# Substitutions in a minibinder against an ESAT-6-like protein

The target is an ESAT-6-like protein from Nocardiaceae.

Target sequence: MGGELQVEVDRLREASRFAADRATAIRTELKKLDDTIGKELLVDGWQGRAASAYDESWLEWKHGAETIIAALEESSVNLAETATRYESRDSTNRDAISGLTGLDLP

Starting binder: MNEEAEEKFKEIKKEIKKFQSRMGRRFAKAEGDPRGGLLARQAMKIFRKLKKAVEEIIKRLKS

Modelled complex:
Amino acid sequence: MGGELQVEVDRLREASRFAADRATAIRTELKKLDDTIGKELLVDGWQGRAASAYDESWLEWKHGAETIIAALEESSVNLAETATRYESRDSTNRDAISGLTGLDLP
Amino acid sequence: MNEEAEEKFKEIKKEIKKFQSRMGRRFAKAEGDPRGGLLARQAMKIFRKLKKAVEEIIKRLKS
């Protein structure tokens, strides 16, 4: 595997791990905020028209945030798969060359 | 130099910015209650973290 290809594979894998780690951390923060809002706003007596309007905006916000986090997670997987694909393509090409030179067997 | 992956993350960044702007305006309507204002700011902080994460990924893919 050439030096330039290995650097690209490493870069893709590092970006994949960073994306997954950040998605997990932010999802945890989202869950903590969601729990806080559920307890503070809907249970402890913030009611009426303003609370209802906020609840609708919060649900839209939560859905959008979860969609973006999921896209980040999916992209993390895609980066790792791309790195593996680059490694496999390089391996396959190297094996084909070796096969040609290995035909000198007894 | 993963241009396909980089472009995907630029798209995610653009979606975050669109959603951040829309939700900022919607949460402003709830700021008539101090609790709504505080929680809106906490929610928008999560968007800033998402955007910073995407920006860092793009940098790493360019390096």
């Amino acid at each position: 595997m050439g030096g330039e290809l290995q650097v690209e594979v490493d870069r893709l894998r590092e970006a994949s791990r960073f994306a997954a780690d950040r998605a997990t951390a932010i999802r945890t923060e989202l869950k903590k905020l969601d729990d806080t809002i559920g307890k503070e706003l809907l249970v402890d007596g913030w009611q009426g028209r303003a609370a209802s309007a906020y609840d609708e905006s919060w649900l839209e916000w939560k859905h959008g945030a979860e969609t973006i986090i999921a896209a980040l997670e999916e992209s993390s997987v895609n980066l790792a798969e791309t790195a593996t694909r680059y490694e496999s393509r390089d391996s396959t090409n190297r094996d084909a060359i070796s096969g040609l030179t290995g035909l000198d067997l007894p | 130099m993963n241009e396909e992956a980089e472009e995907k993350f630029k798209e995610i960044k653009k979606e975050i910015k669109k959603f951040q702007s829309r939700m900022g305006r919607r949460f402003a309507k709830a700021e008539g209650d101090p609790r709504g204002g505080l929680l809106a700011r906490q929610a928008m902080k999560i968007f800033r973290k998402l955007k910073k994460a995407v920006e860092e990924i793009i940098k790493r893919l360019k390096s």

However plausible they look, all structures and binding effects here are computed predictions, not measurements.

## Helix faces and edges

Binder I12 rests on target A71, and binder F47 on target W61 and A65. Would the I12T/F47H mutant be predicted to lose grip?

Result: Yes, its modelled grip loosens, and the starting design remains the current lead. T12 has no stable partner, while H47 hydrogen-bonds to target W61 but leaves A65. Both substitutions add polarity, probably at the expense of hydrophobic packing.

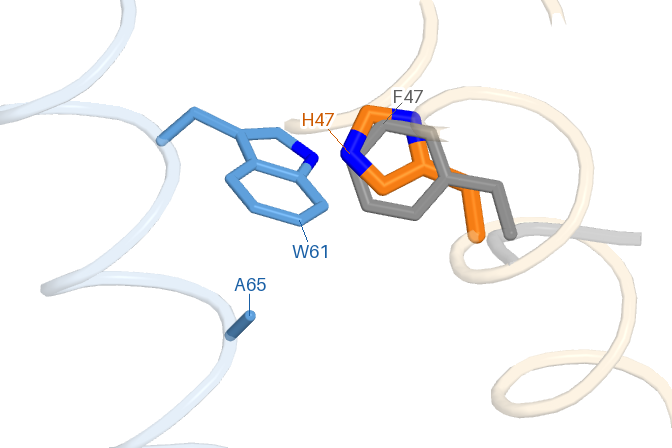
F47H beside target W61 and A65, with the old side chain gray, the new one orange and target residues blue. These views use one predicted model apiece and draw its polar contacts as dashes; some don't hold up in repeat predictions, and the text doesn't count them.

Binder A40 grazes target Y54, and binder L50 lies against target I26 and I68. Is predicted binding gained or reduced with A40L/L50Y?

Result: Greatly reduced, and the mutant is dropped. No reliable bound structure emerges, so crowding by the larger side chains is only a guess.

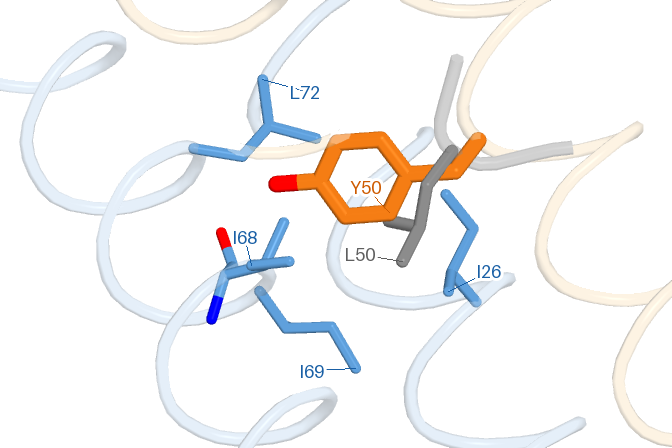
L50Y among target I26, I68, I69 and L72.

On the second helix, binder A43 touches target W61, while binder K45 has no lasting contact. Should we expect A43N/K45R to improve the binder?

Result: Yes, improvement is expected, and this becomes the current lead. N43 stays against target W61 and hydrogen-bonds to target Y54, while R45 forms a salt bridge with target E29. Either polar pairing could explain the gain.

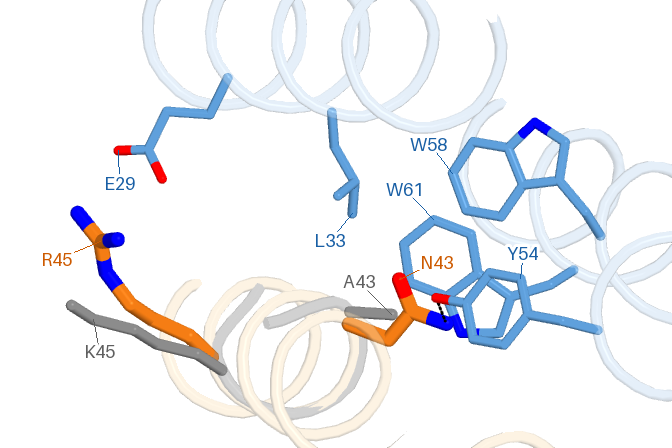
A43N/K45R with target E29, Y54 and W61.

Binder L38 makes no steady contact, and binder R60 leans on target F18. Does L38E/R60K compromise predicted recognition?

Result: No, recognition is predicted to improve, and both substitutions join the current lead. K60 keeps target F18, reaches target A15 and forms a salt bridge with target E14. That charge pair may help, though E38, still without a partner, could also suit an exposed position better than leucine.

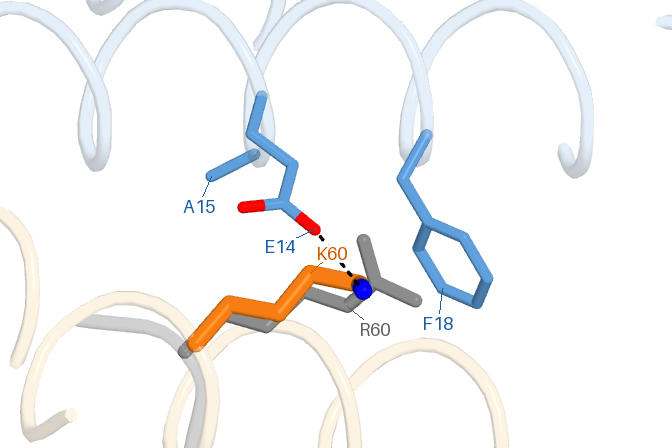
R60K beside target E14, A15 and F18.

At opposite ends of the first helix, binder N2 hydrogen-bonds to target E8 and binder E31 has no stable partner. Does N2T/E31P undermine what the current lead does well?

Result: Yes, predicted binding falls sharply, and the mutant is discarded. T2 keeps the hydrogen bond and P31 meets target A50, but binder F27 loses target S57 and W61. Proline may distort the helix end, although its effect is not isolated.

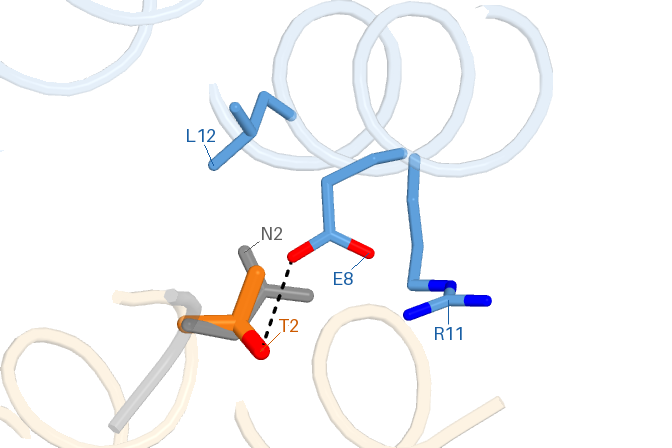
N2T near target E8, R11 and L12.

## Around target Y54 and W61

Binder M23 contacts target E60 and W61. Binder L39 nestles against target I37, W46 and Y54, its backbone hydrogen-bonding to that tyrosine. Would M23W/L39F loosen the modelled grip?

Result: Yes, a looser grip is predicted, so the current lead stands. W23 adds target S57 and F39 adds target L33, T36 and E40, yet binder R26, F27 and N43 lose packing. The larger rings may gain contact at their neighbours' expense.

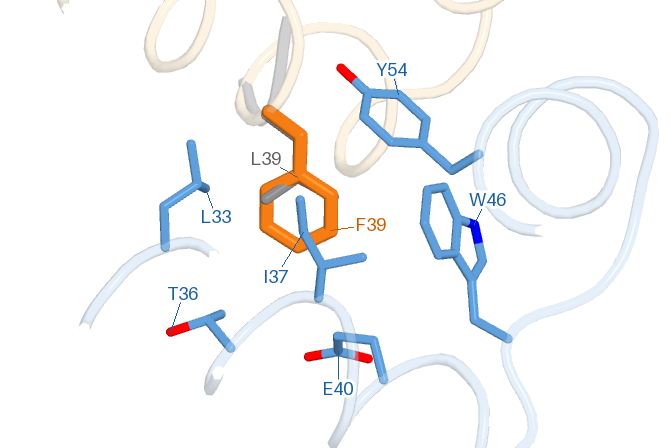
L39F among target L33, T36, I37, E40, W46 and Y54.

Binder R35 forms a salt bridge with target E40 and lies on target W46, while binder I46 touches target L30 and W61. Does computed binding rise or fall with R35N/I46L?

Result: It falls steeply, and neither substitution is kept. N35 retains target W46 but loses the salt bridge, and L46 trades target L30 for E29. Lost charge and altered branching may both matter.

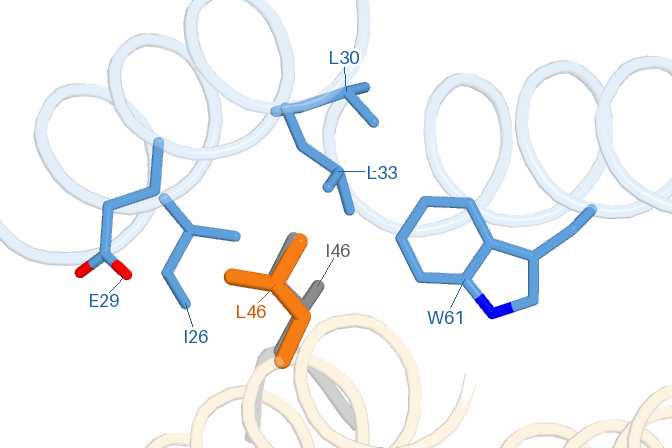
I46L beside target E29, L30 and W61.

Binder I16 touches target I68, and binder F27 covers target Y54, S57 and W61. Binder L39 meets target I37, W46 and Y54, and binder I57 meets target F18 and A19. Should we expect improvement from I16L/F27Y/L39V/I57R?

Result: No, expect a large decline, leaving the current lead unchanged. The binder shifts on the target. L16 keeps its partner, but Y27 retains only target W61, V39 leaves target W46 and Y54, and R57 loses target A19. Weaker aromatic packing is a plausible cause, with no single substitution clearly responsible.

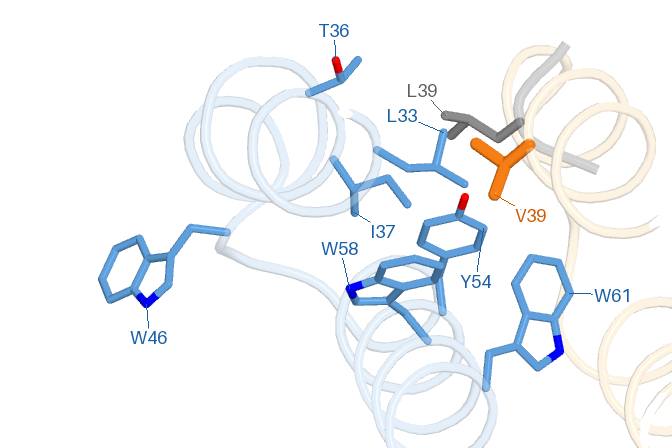
L39V with target L33, I37, W46, Y54 and W58.

Binder M23 lies on target E60 and W61, while binder R26 touches target S57 and pairs with E60. Binder L39 contacts target I37, W46 and Y54, and binder Q42 contacts target L33. Is M23H/R26Y/L39V/Q42Y predicted to compromise recognition?

Result: Yes, modelled recognition suffers badly, and the mutant is set aside. H23 and Y42 keep the old partners, but Y26 cannot form the salt bridge and V39 no longer reaches target W46. Those losses probably contribute.

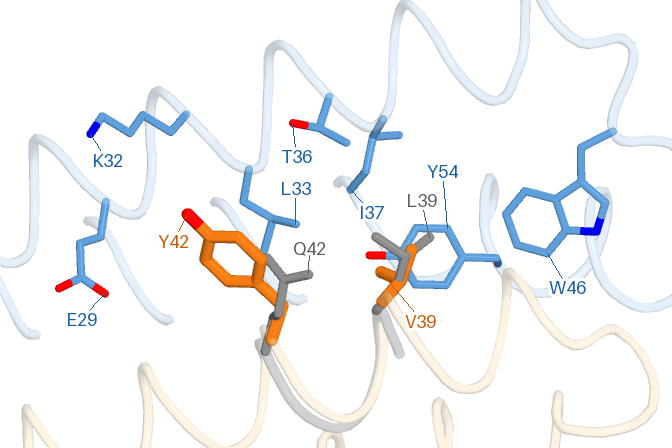
L39V/Q42Y near target L33, I37, W46 and Y54.

In the binder's loop, D33 hydrogen-bonds to target W46 and touches target A50. Binder N43 sits against target Y54 and W61, hydrogen-bonding to the former. Does D33N/N43Q undermine the current lead's strengths?

Result: Yes, predicted binding weakens, so neither is adopted. N33 keeps its hydrogen bond, whereas Q43 leaves target Y54 and lies against target L33, W58 and W61. Glutamine may be too long to place its amide where asparagine does.

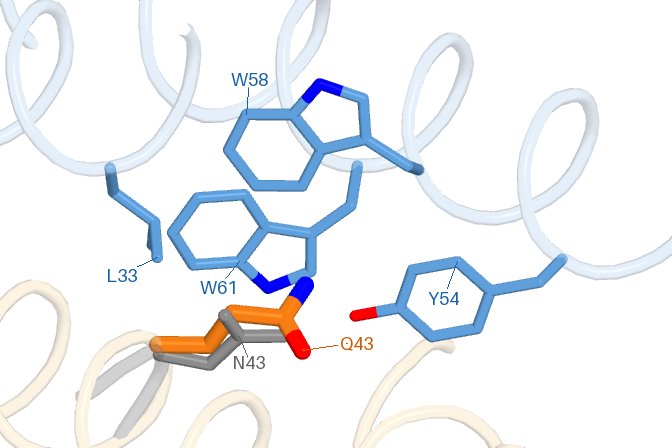
N43Q among target L33, Y54, W58 and W61.

Binder F27 spans target Y54, S57 and W61, and binder I46 meets target L30 and W61. Is predicted binding gained or reduced with F27L/I46K?

Result: Sharply reduced, and the current lead stays. The mutant cannot be placed reliably, so there are no contacts to interpret. Removing a ring and putting a charge in a hydrophobic patch could each be costly.

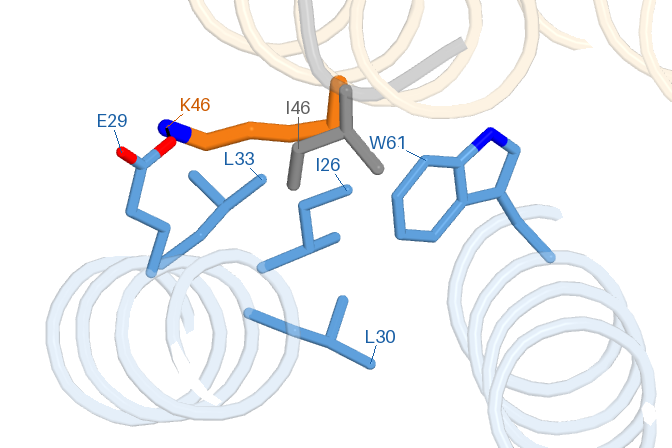
I46K with target I26, E29, L30, L33 and W61.

Binder F27 lies across target Y54, S57 and W61, while binder L61, near the C-terminus, touches target A15. If we introduce F27Q/L61V, should the binder improve?

Result: No, a steep decline is expected, and the pair is dropped. Q27 has no lasting contact, and V61 only brushes target A15 and L79. As with the other mutants at position 27, losing phenylalanine seems harmful, though it never changes alone.

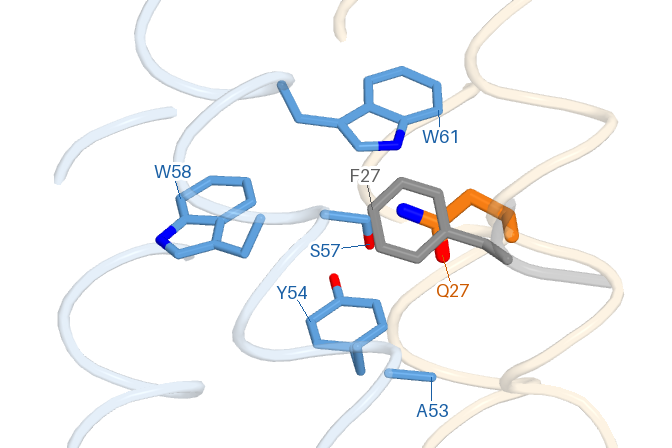
F27Q with target Y54, S57 and W61.

## The helix ends

Binder F9 rests on target S75 and L79, and binder R35 pairs with target E40 beside target W46. Would the F9L/R35G mutant be expected to lose grip?

Result: Yes, its predicted grip is far looser, and it is not retained. L9 only skims target S75, and G35 skims target W46 with no salt bridge. Both residues are probably too small, and glycine may also destabilize the helix.

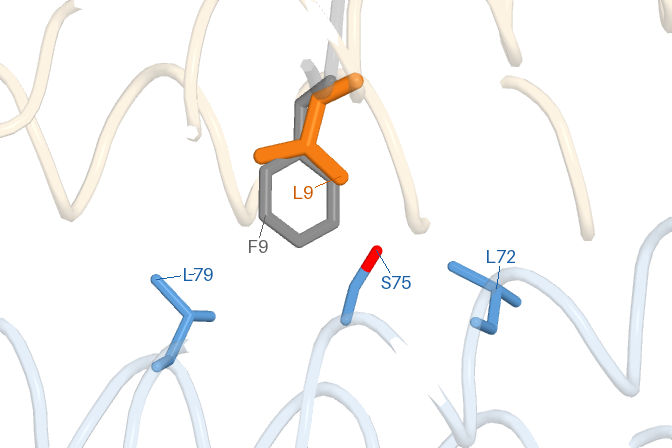
F9L near target L72, S75 and L79.

Binder M1 touches target Y86, binder N2 hydrogen-bonds to target E8, and binder A5 grazes target L79. Binder I57 sits on target F18 and A19. Does M1S/N2T/A5N/I57T raise or lower computed binding?

Result: Computed binding rises, making this the current lead. T2 adds a hydrogen bond to target Y86, and N5 bonds to target T82 while lying against target N78 and L79. S1 and T57 make only glancing contact. The new hydrogen bonds may outweigh the lost packing, but credit belongs to the set. N2T is evidently tolerated here, which casts more suspicion on E31P in the earlier pair.

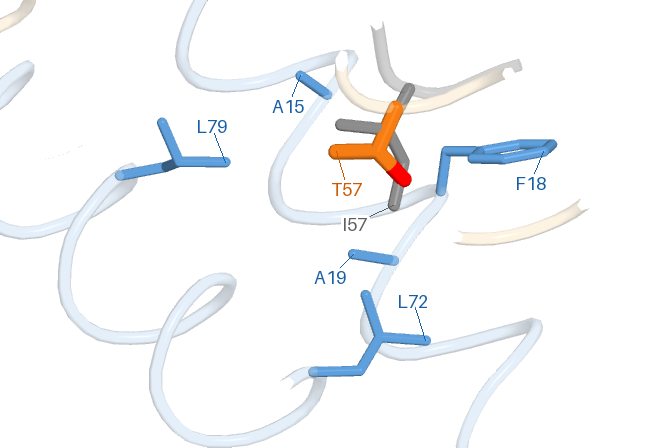
I57T among target A15, F18, A19, L72 and L79.

Flanking the loop, binder A30 contacts target A50 and Y54, and binder R35 engages target E40 and W46. Should we expect A30M/R35H to help?

Result: No, expect a decline, so the current lead holds. M30 trades target A50 for A53, and H35 offers target E40 a hydrogen bond in place of the salt bridge. Every mutant replacing R35 loses that bridge and fares worse, suggesting that the charge matters, though each carries another substitution.

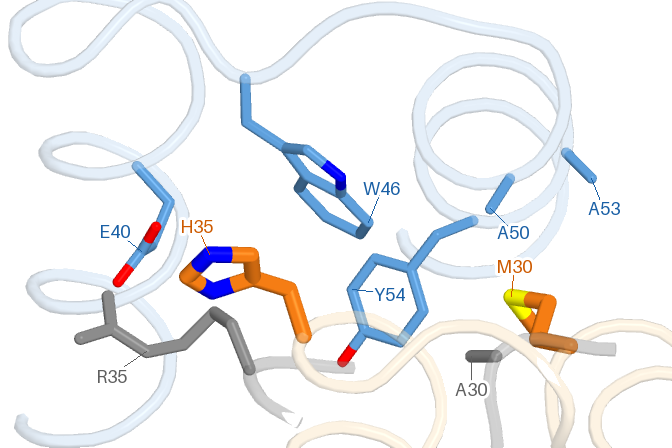
A30M/R35H with target E40, W46, A50, A53 and Y54.

Binder A30 sits against target A50 and Y54, and binder E56 against target F18. Does A30V/E56L compromise modelled recognition?

Result: Yes, recognition is predicted to suffer, and neither substitution is kept. V30 adds target A53 and L56 keeps target F18, while binder F27 loses target A53 and binder K8 loses its salt bridge to target E74. The contacts give no clear explanation, though both mutants enlarging position 30 hint at limited room.

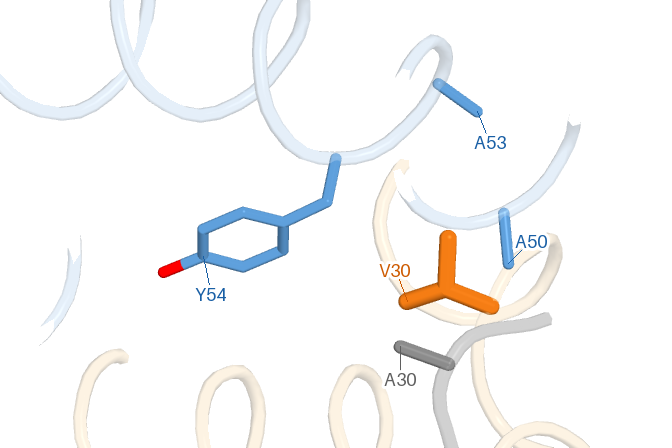
A30V beside target A50, A53 and Y54.

## The whole interface

The best design carries M1S/N2T/A5N/L38E/A43N/K45R/I57T/R60K. It is predicted to bind far better than the starting design, with a confidently modelled interface.

Final binder: STEENEEKFKEIKKEIKKFQSRMGRRFAKAEGDPRGGELARQNMRIFRKLKKAVEETIKKLKS

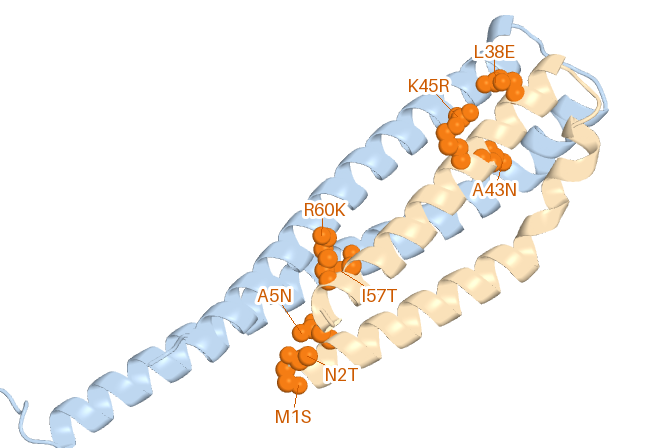
The final complex, with the target pale blue, the binder pale orange and side chains that differ from the start as orange spheres.

Because substitutions always come in groups, preferences at single positions are inferences. The predictions favor a hydrophobic binder face that keeps its shape: phenylalanine at 9 against target L79, phenylalanine at 27 and isoleucine at 46 around target W61, leucine at 39 by target W46 and Y54, leucine at 50 by target I26 and I68, and small alanines at 30 and 40.

They also favor polar side chains with matching partners. Binder N43 hydrogen-bonds to target Y54, binder T2 to target E8 and Y86, and binder N5 to target T82. Positive residues at binder 26, 35 and 60 pair with target E60, E40 and E14, respectively.

The predictions argue against enlarging, shrinking or charging the central hydrophobic residues, removing those salt bridges, or placing proline or glycine in the helices beside the loop.